User: The target is CinA C-terminal domain-containing protein, from Bdellovibrionales.

Target sequence: MSNLASKVNKLKERFEIRGLTLSCAESCTGGLLSATISSQPGISSFFLGAIVSYHRSFKNKILQVPLSLLDVVGEVSLPVATKMAQGARAVTGSNWAVAITGVAGPTGGTLDKPVGLVCFAIAGPGFSISEIKKFDKNLMREEIQRLSVEYALDLLLKCTM

Starting binder: DNDPALQRKAQAALPRIVALAARWLKDQPFKDGDETKIRGEWLIFSEKTGKDKKLVVDIVYRVENGIGRATVRHKIVPKDANN

Computed backbone of the complex, before any changes:
Amino acid sequence: MSNLASKVNKLKERFEIRGLTLSCAESCTGGLLSATISSQPGISSFFLGAIVSYHRSFKNKILQVPLSLLDVVGEVSLPVATKMAQGARAVTGSNWAVAITGVAGPTGGTLDKPVGLVCFAIAGPGFSISEIKKFDKNLMREEIQRLSVEYALDLLLKCTM
Amino acid sequence: DNDPALQRKAQAALPRIVALAARWLKDQPFKDGDETKIRGEWLIFSEKTGKDKKLVVDIVYRVENGIGRATVRHKIVPKDANN
């Protein structure tokens, strides 16, 4: 809790100094990343908001992720995470965006995409990056979500350094 | 691709990309057999065509026998490519 607050405040300071803005695209975290960011005072200086694209139709209609891509590589994938982050930038006009899509469980996993598999993406001016993280499948849903939020904040801090 | 200046730009960008990946990898609790895939995309301006293209860099990091090995591949594609 205080560790997450510290990360959010560090991000706030960096974005404020540079005059930069942030948006989020969430799926398996259900809004927990945006709630974590917005729990700190003064974040409206840089945080524009979040799109919770839980269903594939939101990924397509709101975040502009192609249906053909979703059909070929699935919602939990590096290309879709990247398109989610890019879509958040396009829709909100933010300088930076972070995306999370994964399998928080306890159900919904497959052999290919097990519970605990989470894809992250960061999109910035002329730049994007994505990564797969595999959390312990035996963790509770809430813990996978919390770890995903922490990892997304760490990834943002590393990319915006 | 027949654009040596653009290839030199891409080569100049690779060390920064690798350094970014290294920062992420140091925080991972890797075990033997673990594999991590990272993809970065950058806009890169082509003087020859006067247009932005996309530099795609793929990194696969794998741990075997306690040794981490990274494979870095890159390609330059049209700005709007999904690949």

Reply: All structures and binding outcomes here are computed predictions, not measurements.

User: The first step edits the binder with p.Pro29Trp. What happens?

Reply: Pro29 sits in a loop and has no consistent contact with the target. Predicted affinity falls, so the starting design remains the incumbent. The model cannot place the variant confidently, leaving no contacts to explain the loss. Proline's rigidity may help shape the loop.

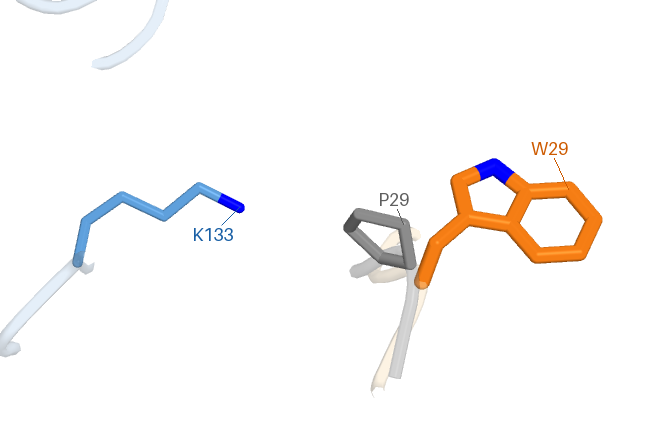
The edit p.Pro29Trp, overlaid on the earlier pose near target Lys133, with the old side chain gray, the new one orange and target residues blue. Dashes in these pictures mark polar contacts in a single prediction; the description keeps to bonds found in a majority of the models.

User: What about p.Arg39Tyr?

Reply: Arg39, in the binder's first strand, makes a backbone-to-backbone hydrogen bond with target Ser130. The variant ranks better and becomes the incumbent. Tyr39 keeps that pairing and adds a hydrogen bond from its backbone to Ser130, while binder Trp24 gains contact with target Ile122 and Ser130. Tyrosine suits strands and may steady this one against the target.

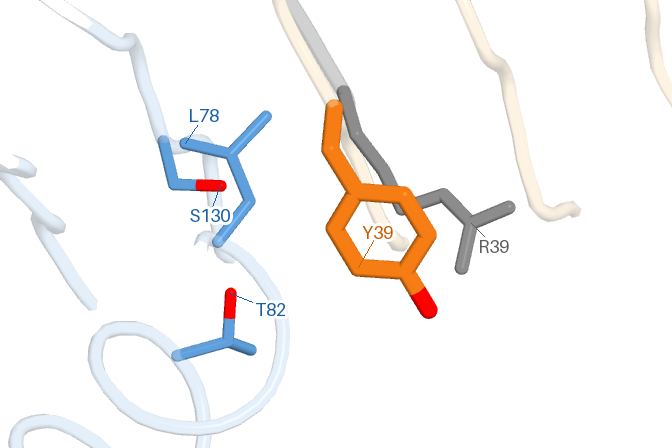
The edit p.Arg39Tyr with target Leu78, Thr82 and Ser130.

User: How does p.Tyr39Thr + p.Gly40Lys do?

Reply: Binder Tyr39 bonds to target Ser130 through its backbone, and its neighbor Gly40 just grazes target Ser128 and Ile129. Predicted affinity falls sharply, and neither edit is kept. No reliable binding arrangement emerges. A long, charged lysine may crowd the paired strands, though losing the tyrosine could also matter.

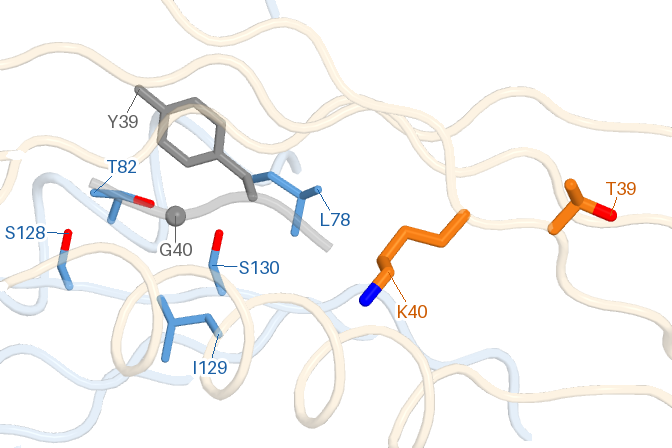
The edits p.Tyr39Thr + p.Gly40Lys, overlaid on the earlier pose, with target Leu78, Thr82, Ser128, Ile129 and Ser130.

User: And p.Trp24Ile?

Reply: Trp24, in the binder's first helix, lies against target Ile122, Ile129, Ser130, Glu131, Leu155, Lys158 and Cys159. Predicted affinity rises greatly, making this the incumbent. Ile24 rests on target Ile129 and Leu155, and its backbone hydrogen-bonds to Lys158. Binder Arg23 gains packing against that lysine but loses a hydrogen bond from its own backbone to it. A compact hydrophobic side chain probably fits this patch better than a bulky ring, despite touching less of it.

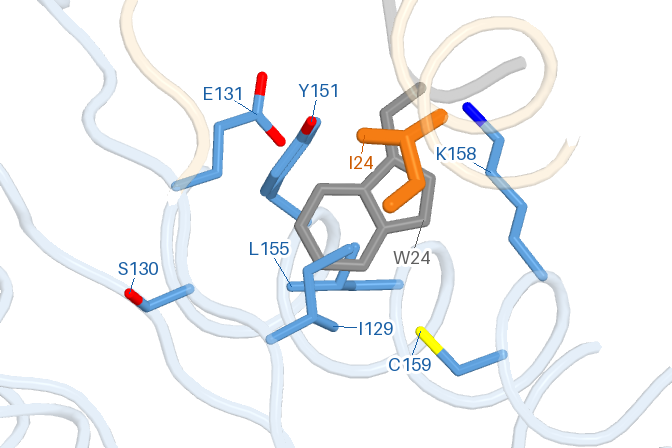
The edit p.Trp24Ile with target residues including Ile129, Leu155 and Lys158.

User: What does p.Leu20Gly do?

Reply: Leu20, a helical turn earlier, nestles against target Phe127, Ile129 and Cys159. By the model, the variant is far less likely to bind, so leucine stays. Gly20 has no lasting target contact, and binder Arg23 stops packing against target Lys158. Glycine likely leaves the hydrophobic patch uncovered and may loosen the helix.

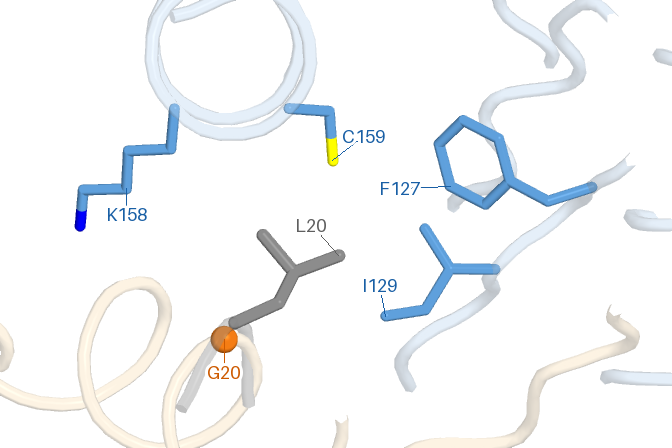
The edit p.Leu20Gly with target Phe127, Ile129, Lys158 and Cys159.

User: How does p.Asn82Arg compare?

Reply: Asn82, in a loop at the binder's end, hydrogen-bonds to target Lys83. Predicted affinity is about the same, and the incumbent stands. Arg82 bonds to target Ser68 instead, plausibly trading one exposed polar contact for another of similar worth.

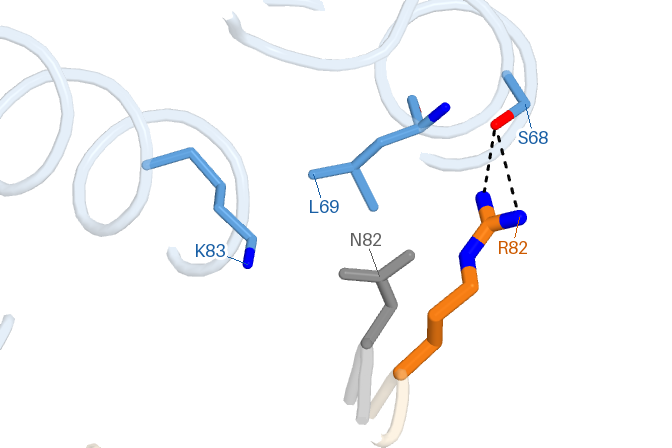
The edit p.Asn82Arg with target Ser68, Leu69 and Lys83.

User: The next step is p.Ile24Gln. What follows?

Reply: Binder Ile24 touches target Ile129 and Leu155, with a backbone hydrogen bond to Lys158. The predicted effect is strongly negative, so isoleucine is retained. The model finds no convincing placement for the variant. Glutamine's polar amide is costly to bury among hydrocarbon side chains, which suggests that this position needs to be hydrophobic as well as compact.

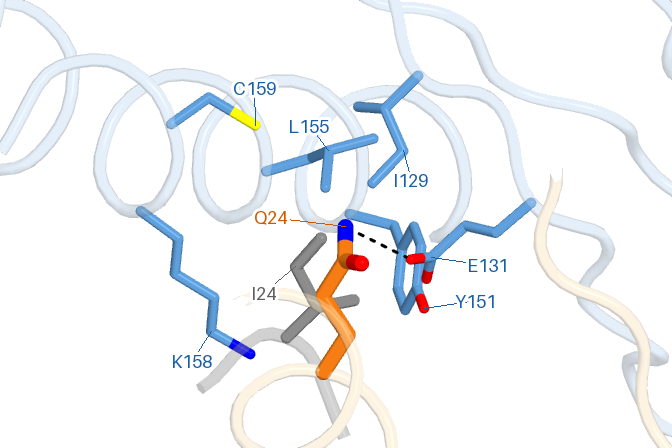
The edit p.Ile24Gln with target residues including Ile129, Tyr151 and Leu155.

User: What about p.Leu20Phe?

Reply: Binder Leu20 covers target Phe127, Ile129 and Cys159. This variant ranks worse and is set aside. Phe20 reaches the same residues, but packing between binder Arg23 and target Lys158 disappears. The larger, rigid ring may nudge the helix out of position, whereas leucine seems to fill the space without crowding it.

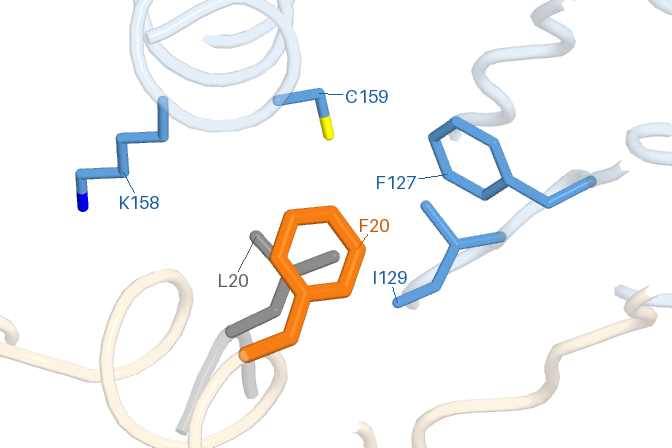
The edit p.Leu20Phe with target Phe127, Ile129, Lys158 and Cys159.

User: And p.Ile38Lys?

Reply: Ile38, in the binder's first strand, presses against target Ile129 and Glu131. Predicted affinity decreases steeply, and the incumbent is unchanged. The variant's position on the target is uncertain. Lysine could in principle pair with Glu131, but putting a charge beside Ile129 and giving up hydrophobic contact probably costs more.

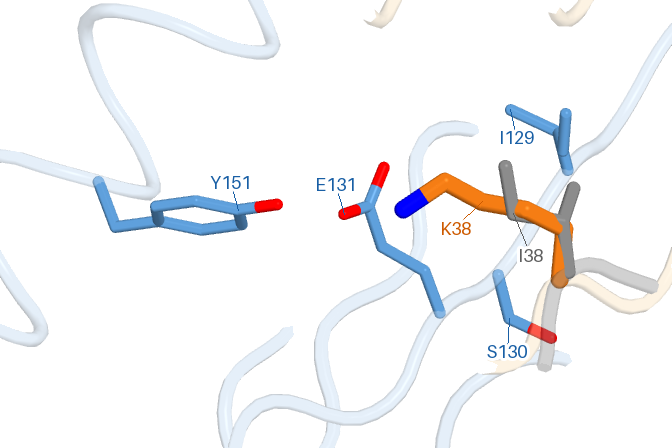
The edit p.Ile38Lys with target Ile129, Ser130, Glu131 and Tyr151.

User: What happens with p.Lys26Arg?

Reply: Lys26, in the loop after the binder's first helix, only brushes target Lys158. The predicted effect is roughly neutral, and the edit is not carried forward. Arg26 makes the same glancing contact. Exchanging positive side chains at the rim presumably changes little that the target encounters.

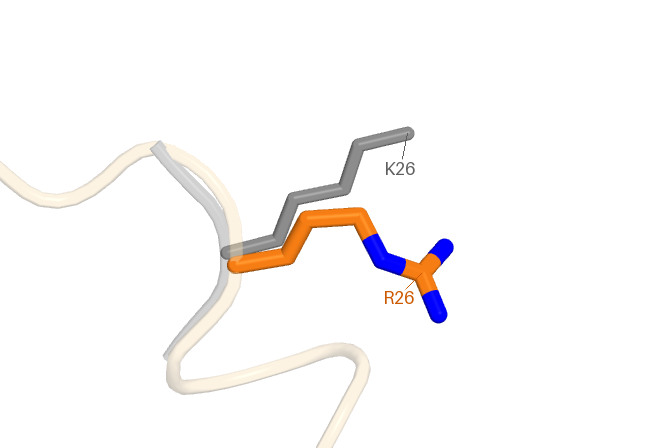
The edit p.Lys26Arg, with no target residue close enough to be drawn.

User: How does p.Leu25Phe + p.Glu41Ile fare?

Reply: Leu25, in the binder's helix, lightly touches target Glu131. Glu41, in its first strand, hydrogen-bonds to target Gln86 and pairs backbones with Ser128. The combination ranks far worse and is dropped. Phe25 has no persistent target contact, Ile41 keeps only the backbone pairing, and binder Ile24 loses contact with target Ile129. The missing Gln86 bond or a shifted helix could be responsible; this step cannot separate them.

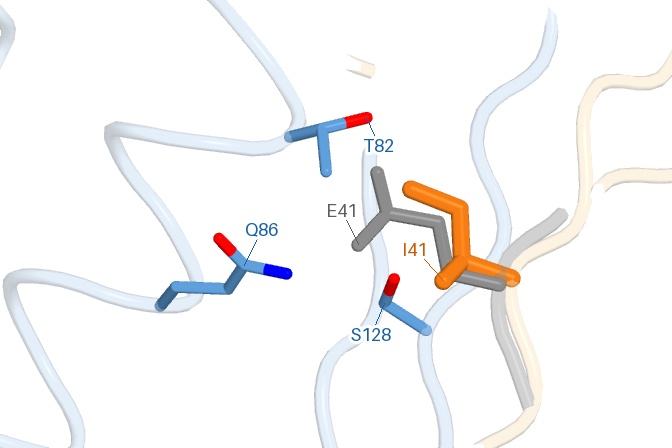
The edit p.Glu41Ile with target Thr82, Gln86 and Ser128.

User: What about p.Thr36Met + p.Glu41His?

Reply: Both sit in the binder's first strand, where Thr36 hydrogen-bonds to the backbone of target Ile132, and Glu41 to target Gln86 and Ser128. Predicted affinity falls a long way, so the incumbent stays. The model yields no trustworthy complex. Methionine lacks threonine's hydroxyl, and histidine differs from glutamate in shape and charge, so either edit might disrupt a polar contact.

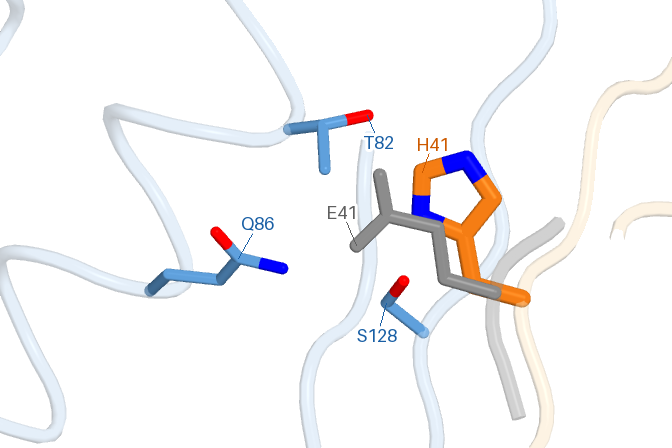
The edit p.Glu41His with target Thr82, Gln86 and Ser128.

User: And p.Ile38Leu?

Reply: Binder Ile38 leans on target Ile129 and Glu131. The variant ranks about level with the incumbent, which keeps its place. Leu38 preserves those contacts, although binder Arg23 no longer packs against target Lys158. Taken with the lysine result, this suggests that hydrophobic character matters more here than exact branching.

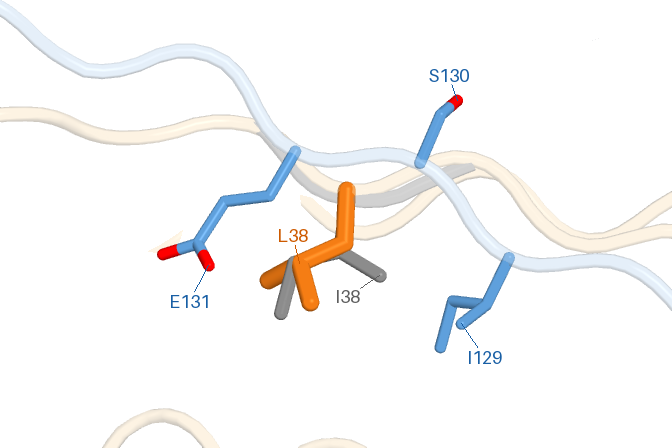
The edit p.Ile38Leu with target Ile129, Ser130 and Glu131.

User: What does p.Arg23Gln + p.Glu41Asn do?

Reply: Arg23, in the binder's helix, hydrogen-bonds to the backbone of target Lys158 and lies along Lys158 and Met161. Binder Glu41 bonds to target Gln86 and Ser128. The model rates this pair much less likely to bind, and it is discarded. Gln23 only skims Lys158 and Met161. Asn41 keeps the backbone pairing and adds a bond to Ser128, but loses Gln86. Both shorter side chains may fall short of their former partners, though neither edit is isolated.

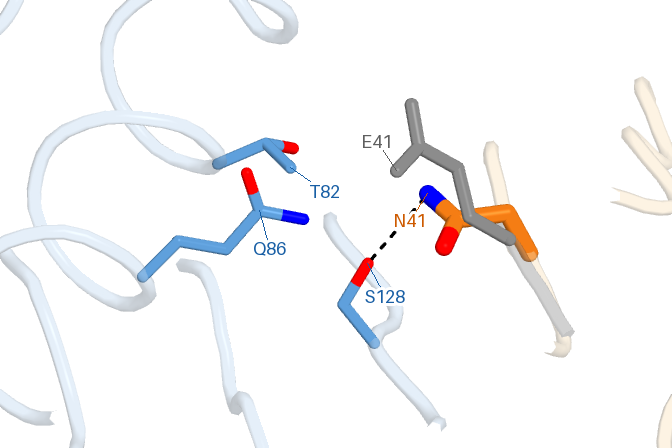
The edit p.Glu41Asn with target Thr82, Gln86 and Ser128.

User: How about p.Leu25Ser?

Reply: Binder Leu25 makes only faint contact with target Glu131. Predicted affinity decreases greatly, so leucine remains. Ser25 actually gains a hydrogen bond to Glu131, so the contacts do not explain the result. Leucine may instead support the binder's own fold.

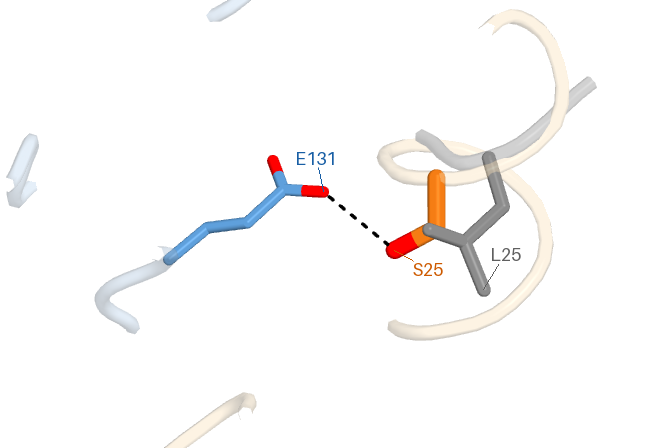
The edit p.Leu25Ser with target Glu131.

User: What happens with p.Glu41Phe?

Reply: Binder Glu41 reaches target Gln86 with its side chain and Ser128 with its backbone. The predicted effect is heavily negative, and glutamate stays. The variant cannot be positioned with confidence. Phenylalanine's ring cannot replace the Gln86 bond and may be too bulky. Because this edit stands alone, it lends weight to the idea that replacing Glu41 contributes to the losses in the paired steps.

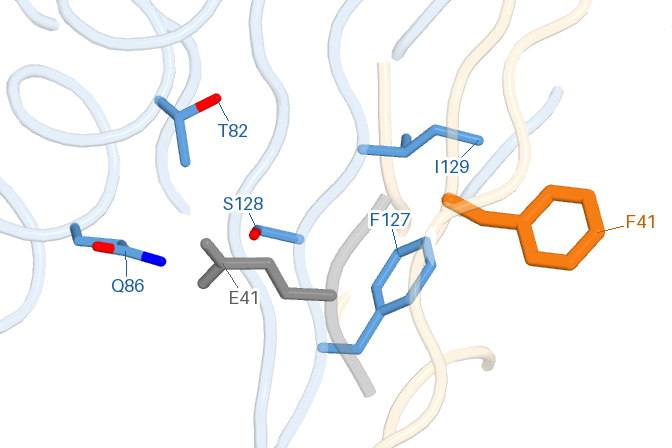
The edit p.Glu41Phe, overlaid on the earlier pose, with target residues including Thr82, Gln86 and Ser128.

User: And p.Gly40Ala + p.Ile44Leu?

Reply: In the binder's first strand, Gly40 scarcely meets target Ser128 and Ile129, while Ile44 has no regular target contact. Predicted affinity increases, and the pair joins the incumbent. Ala40 now sits against target Ile129, and Leu44 still lacks a steady partner. Binder Arg23 and Gln28 lose packing against target Lys158 and Tyr151, respectively. Alanine's methyl group may fill a small gap and stiffen the strand, but Leu44 could contribute through the fold, so neither earns sole credit.

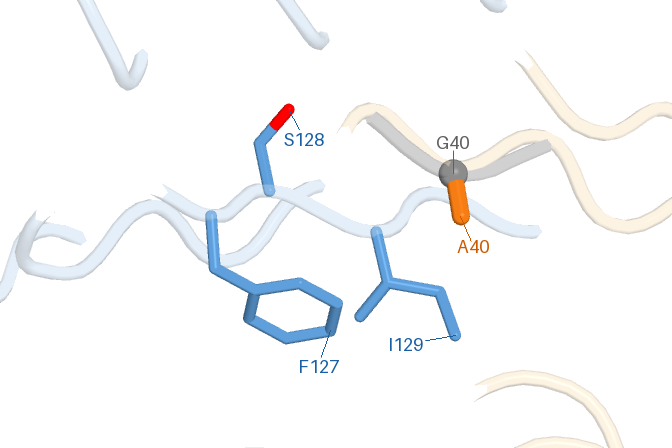
The edit p.Gly40Ala with target Phe127, Ser128 and Ile129.

User: Which design is best overall?

Reply: The incumbent carrying p.Trp24Ile + p.Arg39Tyr + p.Gly40Ala + p.Ile44Leu. It ranks far better than the start, and its interface is predicted with confidence.

Final binder: DNDPALQRKAQAALPRIVALAARILKDQPFKDGDETKIYAEWLLFSEKTGKDKKLVVDIVYRVENGIGRATVRHKIVPKDANN

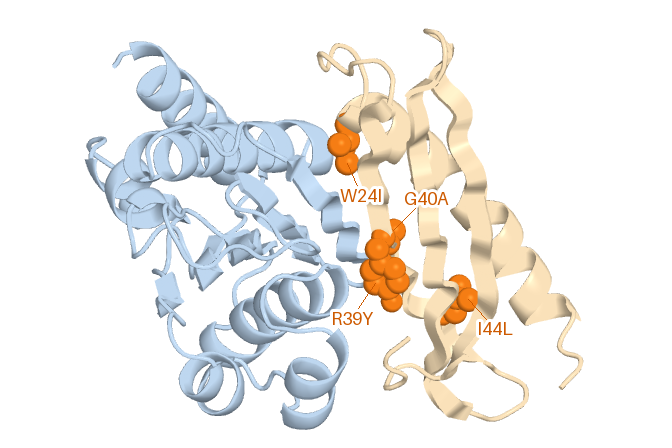
The whole final complex, with the target pale blue, the binder pale orange and side chains that differ from the start as orange spheres.

User: What does this target want from a binder?

Reply: The predictions favor a paired strand beside a hydrophobic helix face. The backbones of binder Lys37, Tyr39, Glu41 and Leu43 pair with target Ile132, Ser130, Ser128 and Gly126. Tyrosine is preferred to arginine at binder position 39 and touches target Leu78 in the final model.

The target patch of Phe127, Ile129, Leu155 and Cys159 appears to want well-fitted nonpolar side chains from the binder: leucine at 20, isoleucine at 24, isoleucine or leucine at 38 and probably alanine at 40, with Trp42 lying on Phe127.

Around that core, the predictions favor keeping binder Glu41 for its bond to target Gln86. Binder Arg23, Gln28 and Thr36 also supply hydrogen bonds, though none is tested alone. Binder Leu25 and Pro29 are worth retaining despite little target contact, while arginine at 26 or 82 makes little difference.

The model disfavors polar or charged side chains on the hydrophobic patch, large rings at binder positions 20, 24 and 41, and glycine at 20.